# Editing a nanobody against thioredoxin

The target is thioredoxin from a Bacillota bacterium.

Target sequence: MIALDKETWEQHIPNSTGWVVVDFWGPRCKPCLELMPEMERLAEKYGDKMTFYSLDTSKAMRLAISQGVMSLPVIAFYHNGEKKDELSGEFTAEDVEKKILELLG

Starting nanobody, numbered sequentially along the chain: DVQLVESGGGSVQAGGSLRLSCAASGRTSSIKVMAWFRQAPGKEREFVVAIEWDDGAASYADSVKGRFTISVDNAKDTVYLQMNSLKPEDTAVYYCAAFLSDRSGSDMGPYWGLGTQVTVSS

A model of the two together, with the target as the first chain:
Amino acid sequence: MIALDKETWEQHIPNSTGWVVVDFWGPRCKPCLELMPEMERLAEKYGDKMTFYSLDTSKAMRLAISQGVMSLPVIAFYHNGEKKDELSGEFTAEDVEKKILELLG
Amino acid sequence: DVQLVESGGGSVQAGGSLRLSCAASGRTSSIKVMAWFRQAPGKEREFVVAIEWDDGAASYADSVKGRFTISVDNAKDTVYLQMNSLKPEDTAVYYCAAFLSDRSGSDMGPYWGLGTQVTVSS
């Protein structure tokens, strides 16, 4: 996955085309860290059809808040720069893959 | 252990202005970001604006850019939201939120105020 920060977010997300997946995580979020290897696997598997980014919310709290992210983990889905869906609360990598397949049609 | 009290809500005609205040007390030295959210009847709570407690850098929702201005007075532990050019679609309960530095990895979770009603008549 491509790591974003508050500067590179503006370069990549608002003007993106196609499907984008953003993994909102933090270094103290144990479920986020456990999910990360699975998200890297999904990024490799679906990288030709979606662009995968990660954002460390501990360094970009205001940006995460502006996207409606108030708890972790969150996997958010954008299409042509517009947020379309998210997974939050309790979910698994299987749930993420199901959402990817649903969005790809 | 942060308490937030909003004030300044009320009724105003379209095109008018209101100024909301959010006074923080308790562990205010741990605050990193202050934000305003709003919730209209039958809708989900939505982001309005957030401001860095220490340097005043702010992010606004597109729907309020150019009309709303947030500021912070660290000496009074208070944030203000100046709302100009109000529209009927701005009608909502406005909630102040405080995000503390490094609460928890799984829960960025804010302390919420009780909200203040803003009503904009056409």
């Amino acid at each position: 996955m491509i790591a974003l920060d508050k500067e590179t977010w503006e370069q990549h997300i608002p003007n993106s085309t196609g499907w984008v997946v953003v993994d909102f995580w933090g270094p103290r979020c144990k479920p986020c860290l456990e999910l990360m290897p699975e998200m890297e696997r999904l990024a490799e598997k679906y990288g030709d059809k979606m662009t995968f980014y990660s954002l460390d919310t501990s360094k970009a709290m205001r940006l995460a808040i502006s996207q409606g992210v108030m708890s972790l983990p969150v996997i958010a889905f954008y299409h042509n720069g517009e947020k379309k869906d998210e997974l939050s609360g309790e979910f698994t990598a299987e749930d993420v893959e199901k959402k990817i397949l649903e969005l790809l049609g | 252990d942060v308490q937030l009290v909003e004030s300044g809500g009320g009724s105003v005609q379209a095109g008018g202005s209101l100024r909301l205040s959010c006074a923080a007390s308790g562990r205010t030295s741990s605050i990193k970001v202050m934000a305003w959210f709003r919730q209209a009847p039958g809708k989900e709570r939505e982001f309005v604006v957030a401001i860095e407690w220490d340097d005043g850098a702010a992010s606004y929702a597109d729907s309020v850019k150019g009309r709303f201005t947030i500021s912070v007075d660290n000496a009074k532990d208070t944030v203000y939201l100046q709302m100009n050019s109000l529209k009927p679609e701005d009608t909502a309960v406005y909630y102040c939120a405080a995000f503390l530095s490094d609460r928890s990895g799984s829960d960025m979770g804010p302390y919420w105020g009780l909200g203040t009603q803003v009503t904009v008549s056409s």

All structures here are predicted, and each outcome is computed from them rather than measured.

## Trial 1

The starting nanobody is the first template, the best design so far. What happens when its CDR3 loop takes Ser101 to Leu and Gly105 to Ser?

Predicted binding stays about the same. Leu101 only grazes the target. Backbone hydrogen bonds appear from Ser105 to target Cys29 and from binder Asp102 to target Arg28, but binder Met108 loses its bond to target Met70, perhaps cancelling the benefit. The template stays.

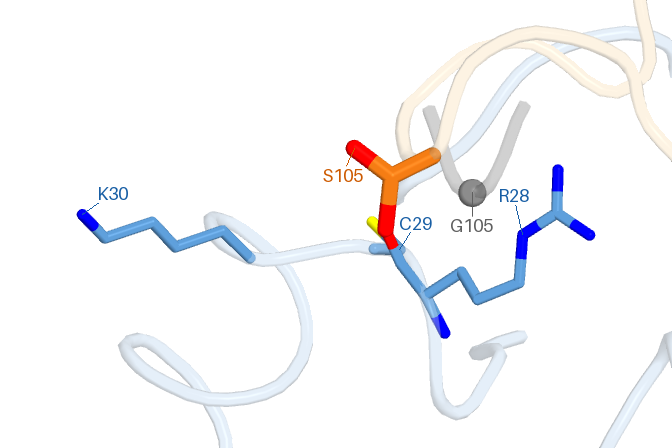
Gly105 to Ser near target Arg28 and Cys29, with the old side chain gray, the new one orange and target residues blue. In every panel, a dashed line is a polar contact in that particular model; the text follows the consensus of the predictions, so the two can differ.

## Trial 2

How do Ser106 to Ala and Met108 to Phe fare in CDR3?

They tie with the template by the score and are dropped. Ala106 keeps the backbone bond to target Leu72, which needs no hydroxyl. Phe108 still packs against target Met70 and Leu72 and exchanges Thr57 for Met61 and Val69, but loses the backbone bond to Met70.

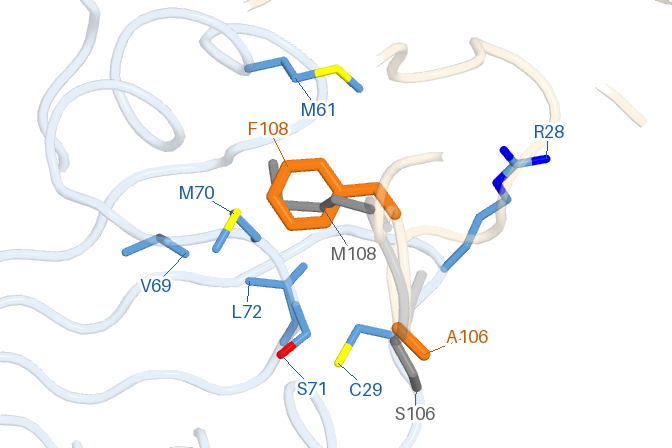
Met108 to Phe and Ser106 to Ala, with target Met61, Val69, Met70 and Leu72.

## Trial 3

What follows from Leu100 to Phe and Asp107 to Leu in CDR3?

The modelled interaction is about as strong, so the template stands. Phe100 remains peripheral, while Leu107 settles against hydrophobic target Met61, Ile65 and Met70. The pose shifts, however, and the backbone bonds to target Met70 and Leu72 disappear, which may offset the new contacts.

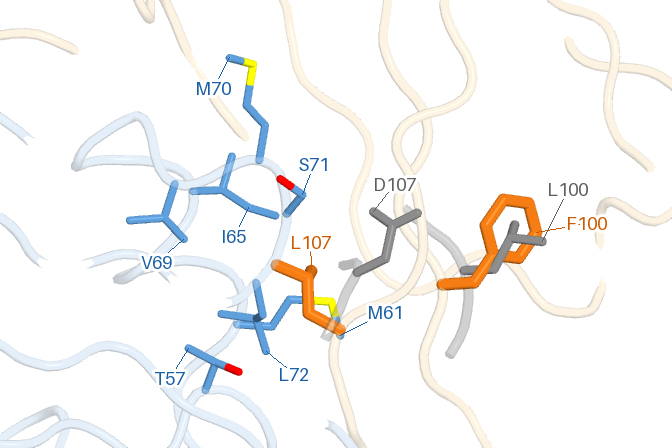
Asp107 to Leu and Leu100 to Phe near target Met61, Ile65 and Met70, with the old binder laid onto the new pose.

## Trial 4

What does Met108 to Leu do alone?

It makes little predicted difference and is not kept. Leucine, also hydrophobic, preserves the packing against target Met70 and Leu72 and the backbone bond to Met70, while trading target Thr57 for Val69.

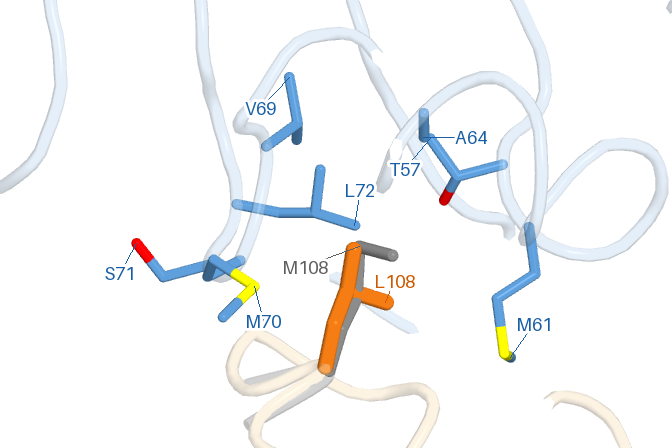
Met108 to Leu among target Thr57, Val69, Met70 and Leu72.

## Trial 5

In CDR2, what comes of Ala58 to Val and Ser59 to Phe?

The result is a large predicted loss, and both are discarded. In the template, Ala58 hardly reaches target Arg62, whereas Ser59 packs against it and hydrogen-bonds to it. Phenylalanine is bulky and lacks a hydroxyl, a plausible cause, but the variant cannot be placed reliably and neither edit is tested alone.

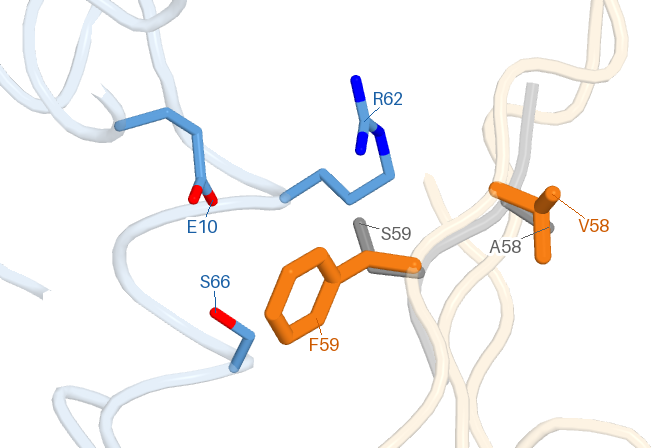
Ser59 to Phe and Ala58 to Val near target Arg62 and Ser66.

## Trial 6

How does Ser106 to Thr compare with the template?

The two are about level by the score, so the template remains. Threonine keeps the backbone bond to target Leu72 and, with its extra methyl group, adds packing against target Pro31 and Leu72. More contact does not guarantee a predicted gain.

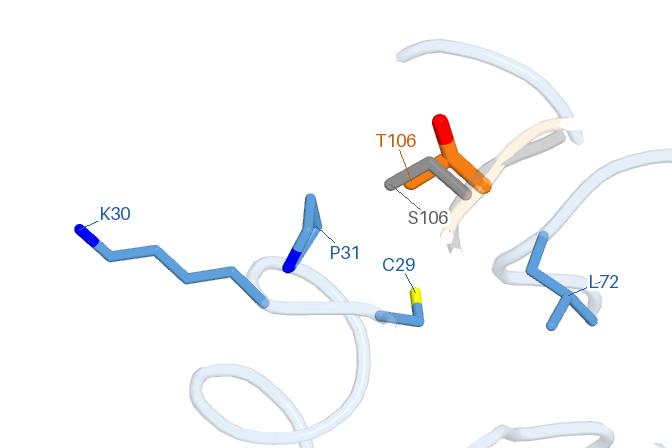
Ser106 to Thr beside target Pro31 and Leu72.

## Trial 7

What is the effect of Ala57 to Ser in CDR2?

Predicted binding hardly moves, and the edit is dropped. Either small residue only brushes target Arg62, so the added hydroxyl appears to find no partner.

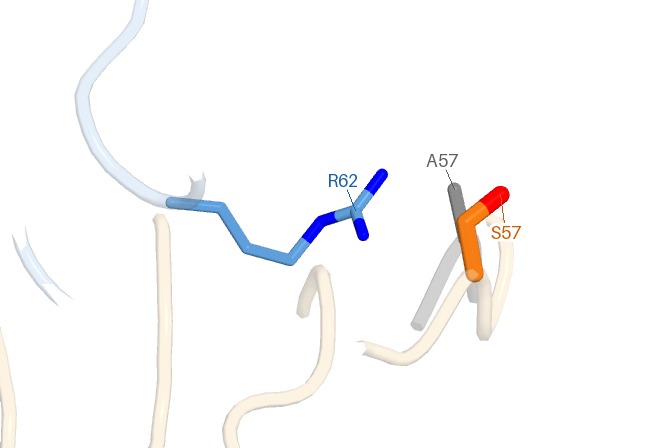
Ala57 to Ser near target Arg62.

## Trial 8

What happens when Ser106 to Thr and Met108 to Leu come together?

The pair is predicted to strengthen binding, and this design becomes the template. Thr106 adds packing against target Cys29 and Pro31, and Leu108 lies against target Val69, Met70 and Leu72. Both keep their backbone bonds, and binder Glu52 gains a salt bridge to target Lys6. Neither edit helps alone, so small improvements in fit may be adding up.

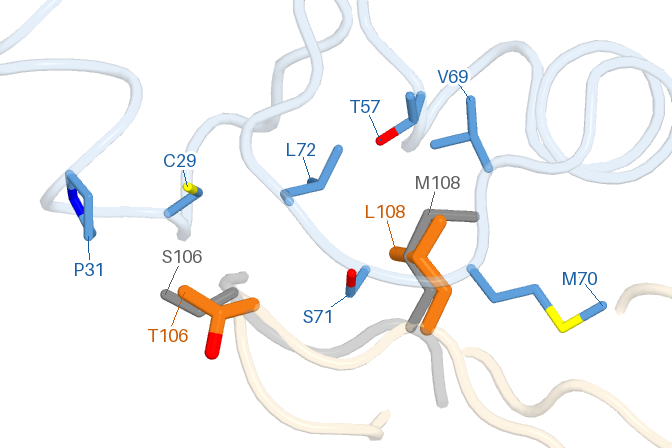
Met108 to Leu and Ser106 to Thr, with target Cys29, Pro31, Val69, Met70 and Leu72.

## Trial 9

How do Arg103 to Asn and Thr106 to Ser affect CDR3?

Modelled binding is much the same, and neither is adopted. Asn103 keeps the backbone bond to target Arg28 and adds another hydrogen bond to it. That may balance the packing lost at binder positions 106 and 108 and the lost salt bridge to target Lys6.

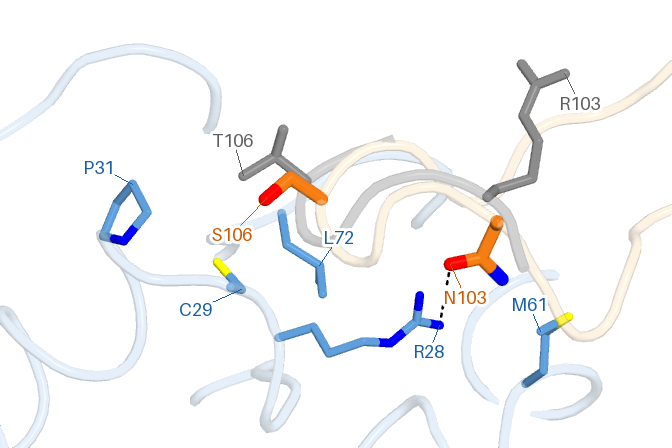
Thr106 to Ser and Arg103 to Asn, with target Arg28, Cys29 and Pro31.

## Trial 10

What does Arg103 to Tyr do?

It gives a better predicted binder, which becomes the template. Tyr103 retains the backbone bond to target Arg28 and now packs against target Met61. Aromatic rings pair well with methionine, and removing a positive charge near Arg28 may also help.

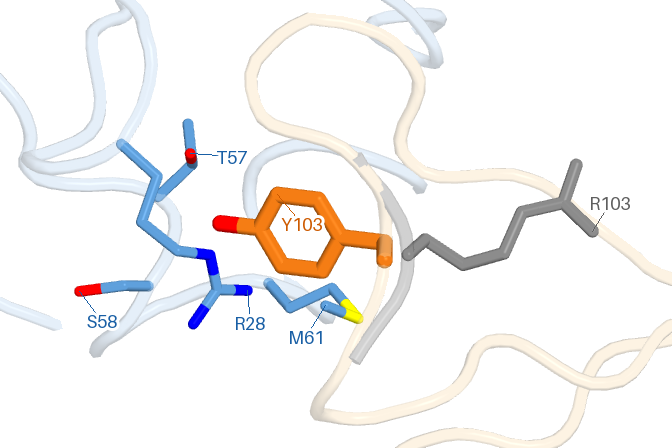
Arg103 to Tyr beside target Arg28 and Met61.

## Trial 11

What results from Glu52 to Asp in CDR2 with Leu108 to Val in CDR3?

The modelled interaction gets weaker, so the template stays. Asp52 keeps the salt bridge to target Arg62 but not to Lys6. Val108 loses its hold on target Val69 and Met70, and binder Thr106 loses its backbone bond to target Leu72. Both shorter side chains may lack reach, and new contacts elsewhere do not compensate.

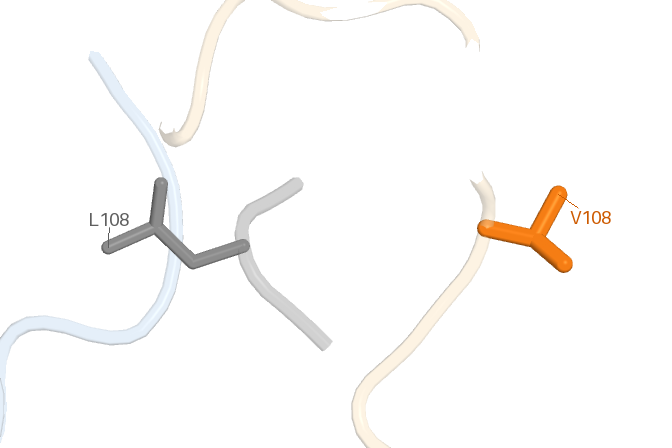
Leu108 to Val, with the old binder laid onto the new pose and no target residue close enough to draw.

## Trial 12

How does Gly109 to His fare in CDR3?

It is inferior by the score and is rejected. Gly109 only skims target Met70, and histidine finds no lasting contact. The contacts explain little here; the loop may need glycine's small size or backbone freedom.

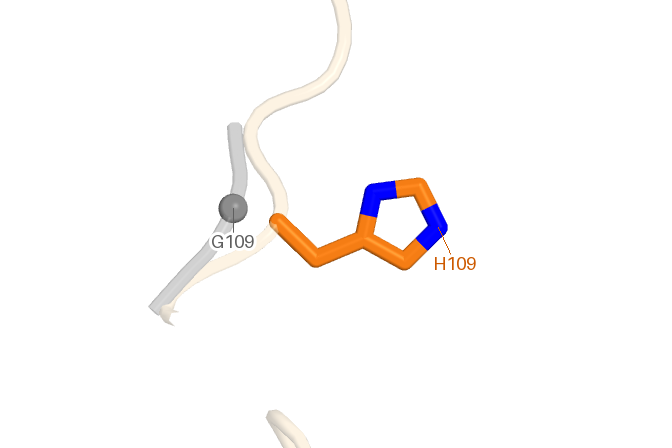
Gly109 to His, with no target residue near enough to show.

## Trial 13

What follows from Lys32 to His in CDR1 and Tyr103 to Asp in CDR3?

Together they are predicted to weaken binding greatly, and neither is kept. His32 still packs against target Met61 but lacks lysine's hydrogen bond to the backbone of target Ser58. Asp103 loses both the Met61 packing and the backbone bond to target Arg28, forming no salt bridge despite its opposite charge. Either edit could be responsible.

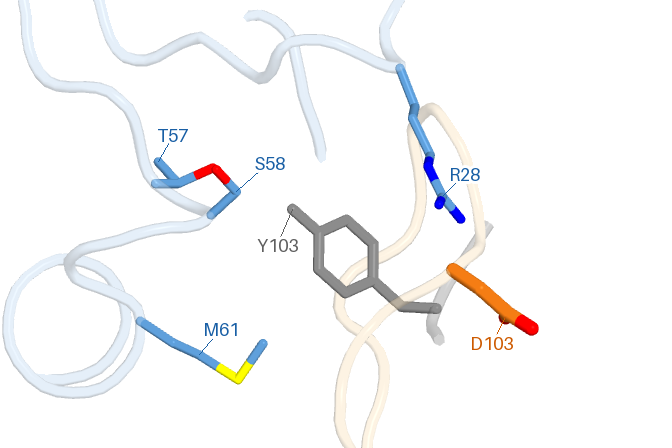
Tyr103 to Asp near target Arg28, Ser58 and Met61.

## Trial 14

What do Asp102 to Glu and Thr106 to Tyr bring to CDR3?

They bring a predicted loss, leaving the template in place. Position 102 gives up a faint contact with target Arg28. Tyr106 keeps the backbone bond to target Leu72 and packs against Cys29 and Leu72, but leaves Pro31. The ring may be too bulky, though the edits cannot be separated.

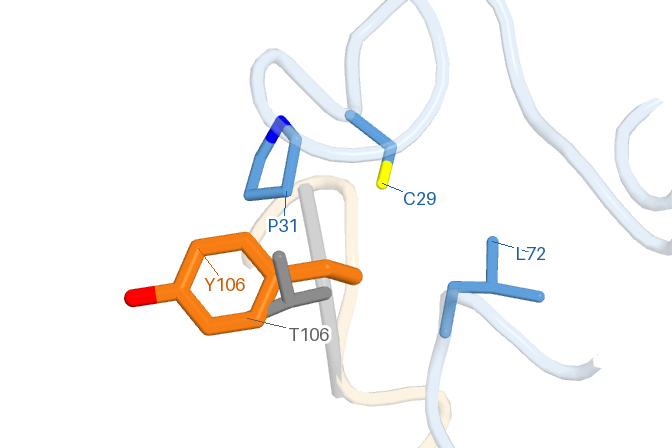
Thr106 to Tyr beside target Cys29, Pro31 and Leu72.

## Trial 15

What happens with Gly105 to Val in CDR3?

The variant is a poorer predicted binder and is set aside. Glycine lightly touches target Arg28, Cys29 and Leu72, while valine makes no stable contact. Since serine is tolerated here in trial 1, valine's branched bulk may be what disturbs the loop.

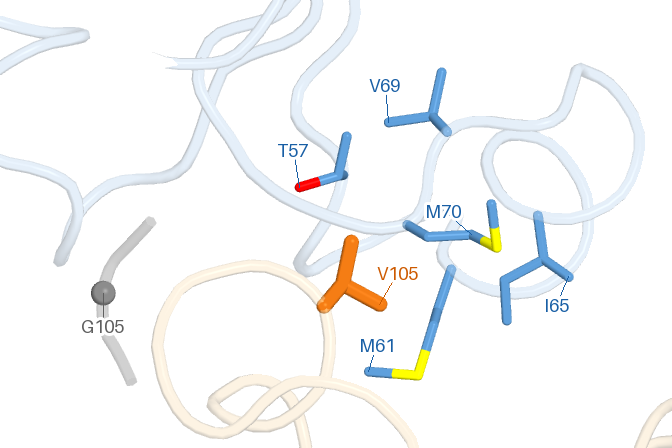
Gly105 to Val, with target Met61, Ile65 and Met70 and the old binder laid onto the new pose.

## Trial 16

How does Thr106 to Gln compare?

Predicted binding is essentially unchanged, and the template holds. Glutamine preserves the packing against target Cys29 and Pro31 and the backbone bond to Leu72. Its side chain also bonds to the Leu72 backbone, perhaps only repaying the cost of shedding water and losing mobility.

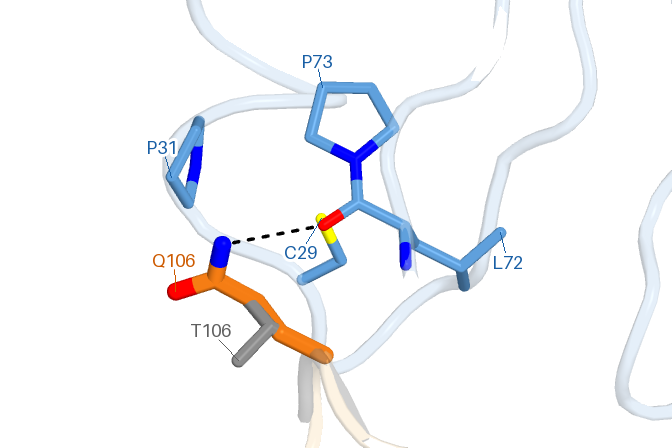
Thr106 to Gln beside target Cys29, Pro31 and Leu72.

## Trial 17

What comes of Thr106 to Ser with Gly109 to Trp?

The design is far inferior by the score and is discarded. No trustworthy pose emerges, so its contacts are unknown. Tryptophan is the likelier cause, since Ser106 is tolerated in trial 9 and a large residue at 109 also fares poorly in trial 12.

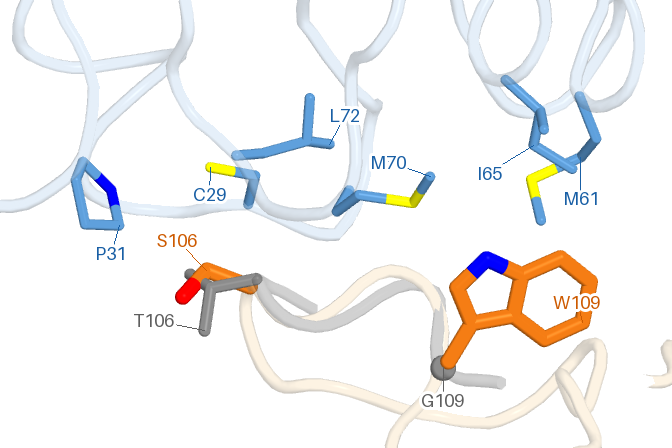
Thr106 to Ser and Gly109 to Trp, with target Cys29, Pro31, Met70 and Leu72.

## Trial 18

What does Thr106 to Ser do alone?

The modelled interaction holds steady, and the template keeps threonine. Serine gives up target Cys29 and Pro31 but packs against Leu72 and retains the backbone bond to it. This further implicates Trp109 in trial 17.

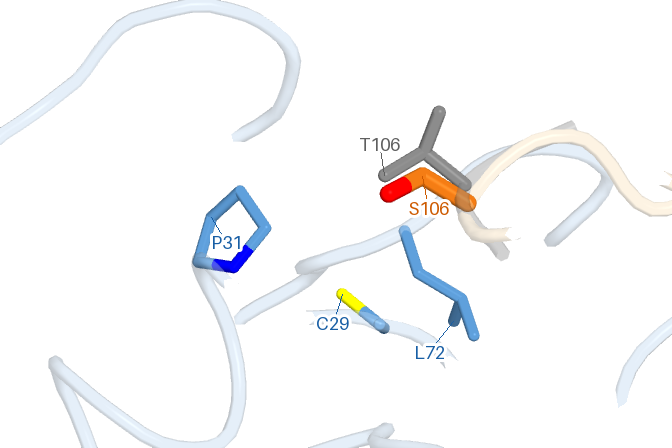
Thr106 to Ser beside target Cys29, Pro31 and Leu72.

## What this target wants

The best design is the template from trial 10, carrying Arg103 to Tyr, Ser106 to Thr and Met108 to Leu. It is far superior to the start by the score, and its interface is predicted with moderate confidence.

Final sequence: DVQLVESGGGSVQAGGSLRLSCAASGRTSSIKVMAWFRQAPGKEREFVVAIEWDDGAASYADSVKGRFTISVDNAKDTVYLQMNSLKPEDTAVYYCAAFLSDYSGTDLGPYWGLGTQVTVSS

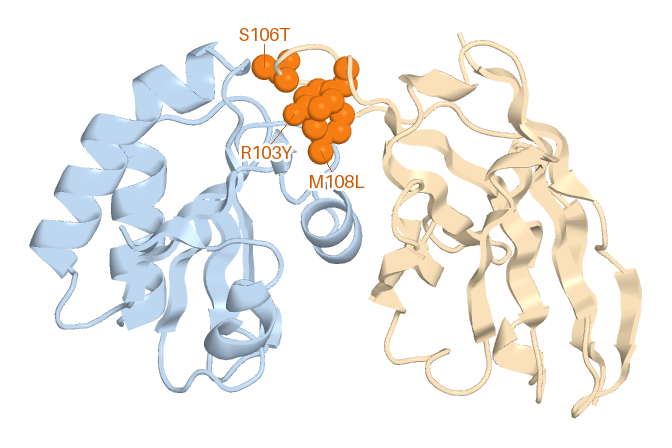
The final complex, with the target pale blue, the binder pale orange and side chains that differ from the start as orange spheres.

The predictions favor hydrophobic cover for target Met61, Ile65 and Met70. Binder Val33, Phe99 and framework Phe37 and Phe47 supply much of it, although no trial tests them. Tyrosine at 103 extends that cover and is the only edit to give a predicted gain alone.

In CDR3, the favored design pairs the backbones of positions 106 and 108 with target Leu72 and Met70. Serine, threonine and glutamine all suit 106, while 108 suits a hydrophobic side chain with leucine's reach. On the polar side, it keeps binder Glu52 bridging target Lys6 and Arg62, binder Ser59 bonded to target Arg62, and binder Lys32 bonded to target Ser58.

The predictions argue against valine at 105 and large residues at 109. On the less certain evidence of paired edits, they also disfavor bulk at 58 and 59, shorter side chains at 52 and 108, His32 with Asp103, and Glu102 with Tyr106.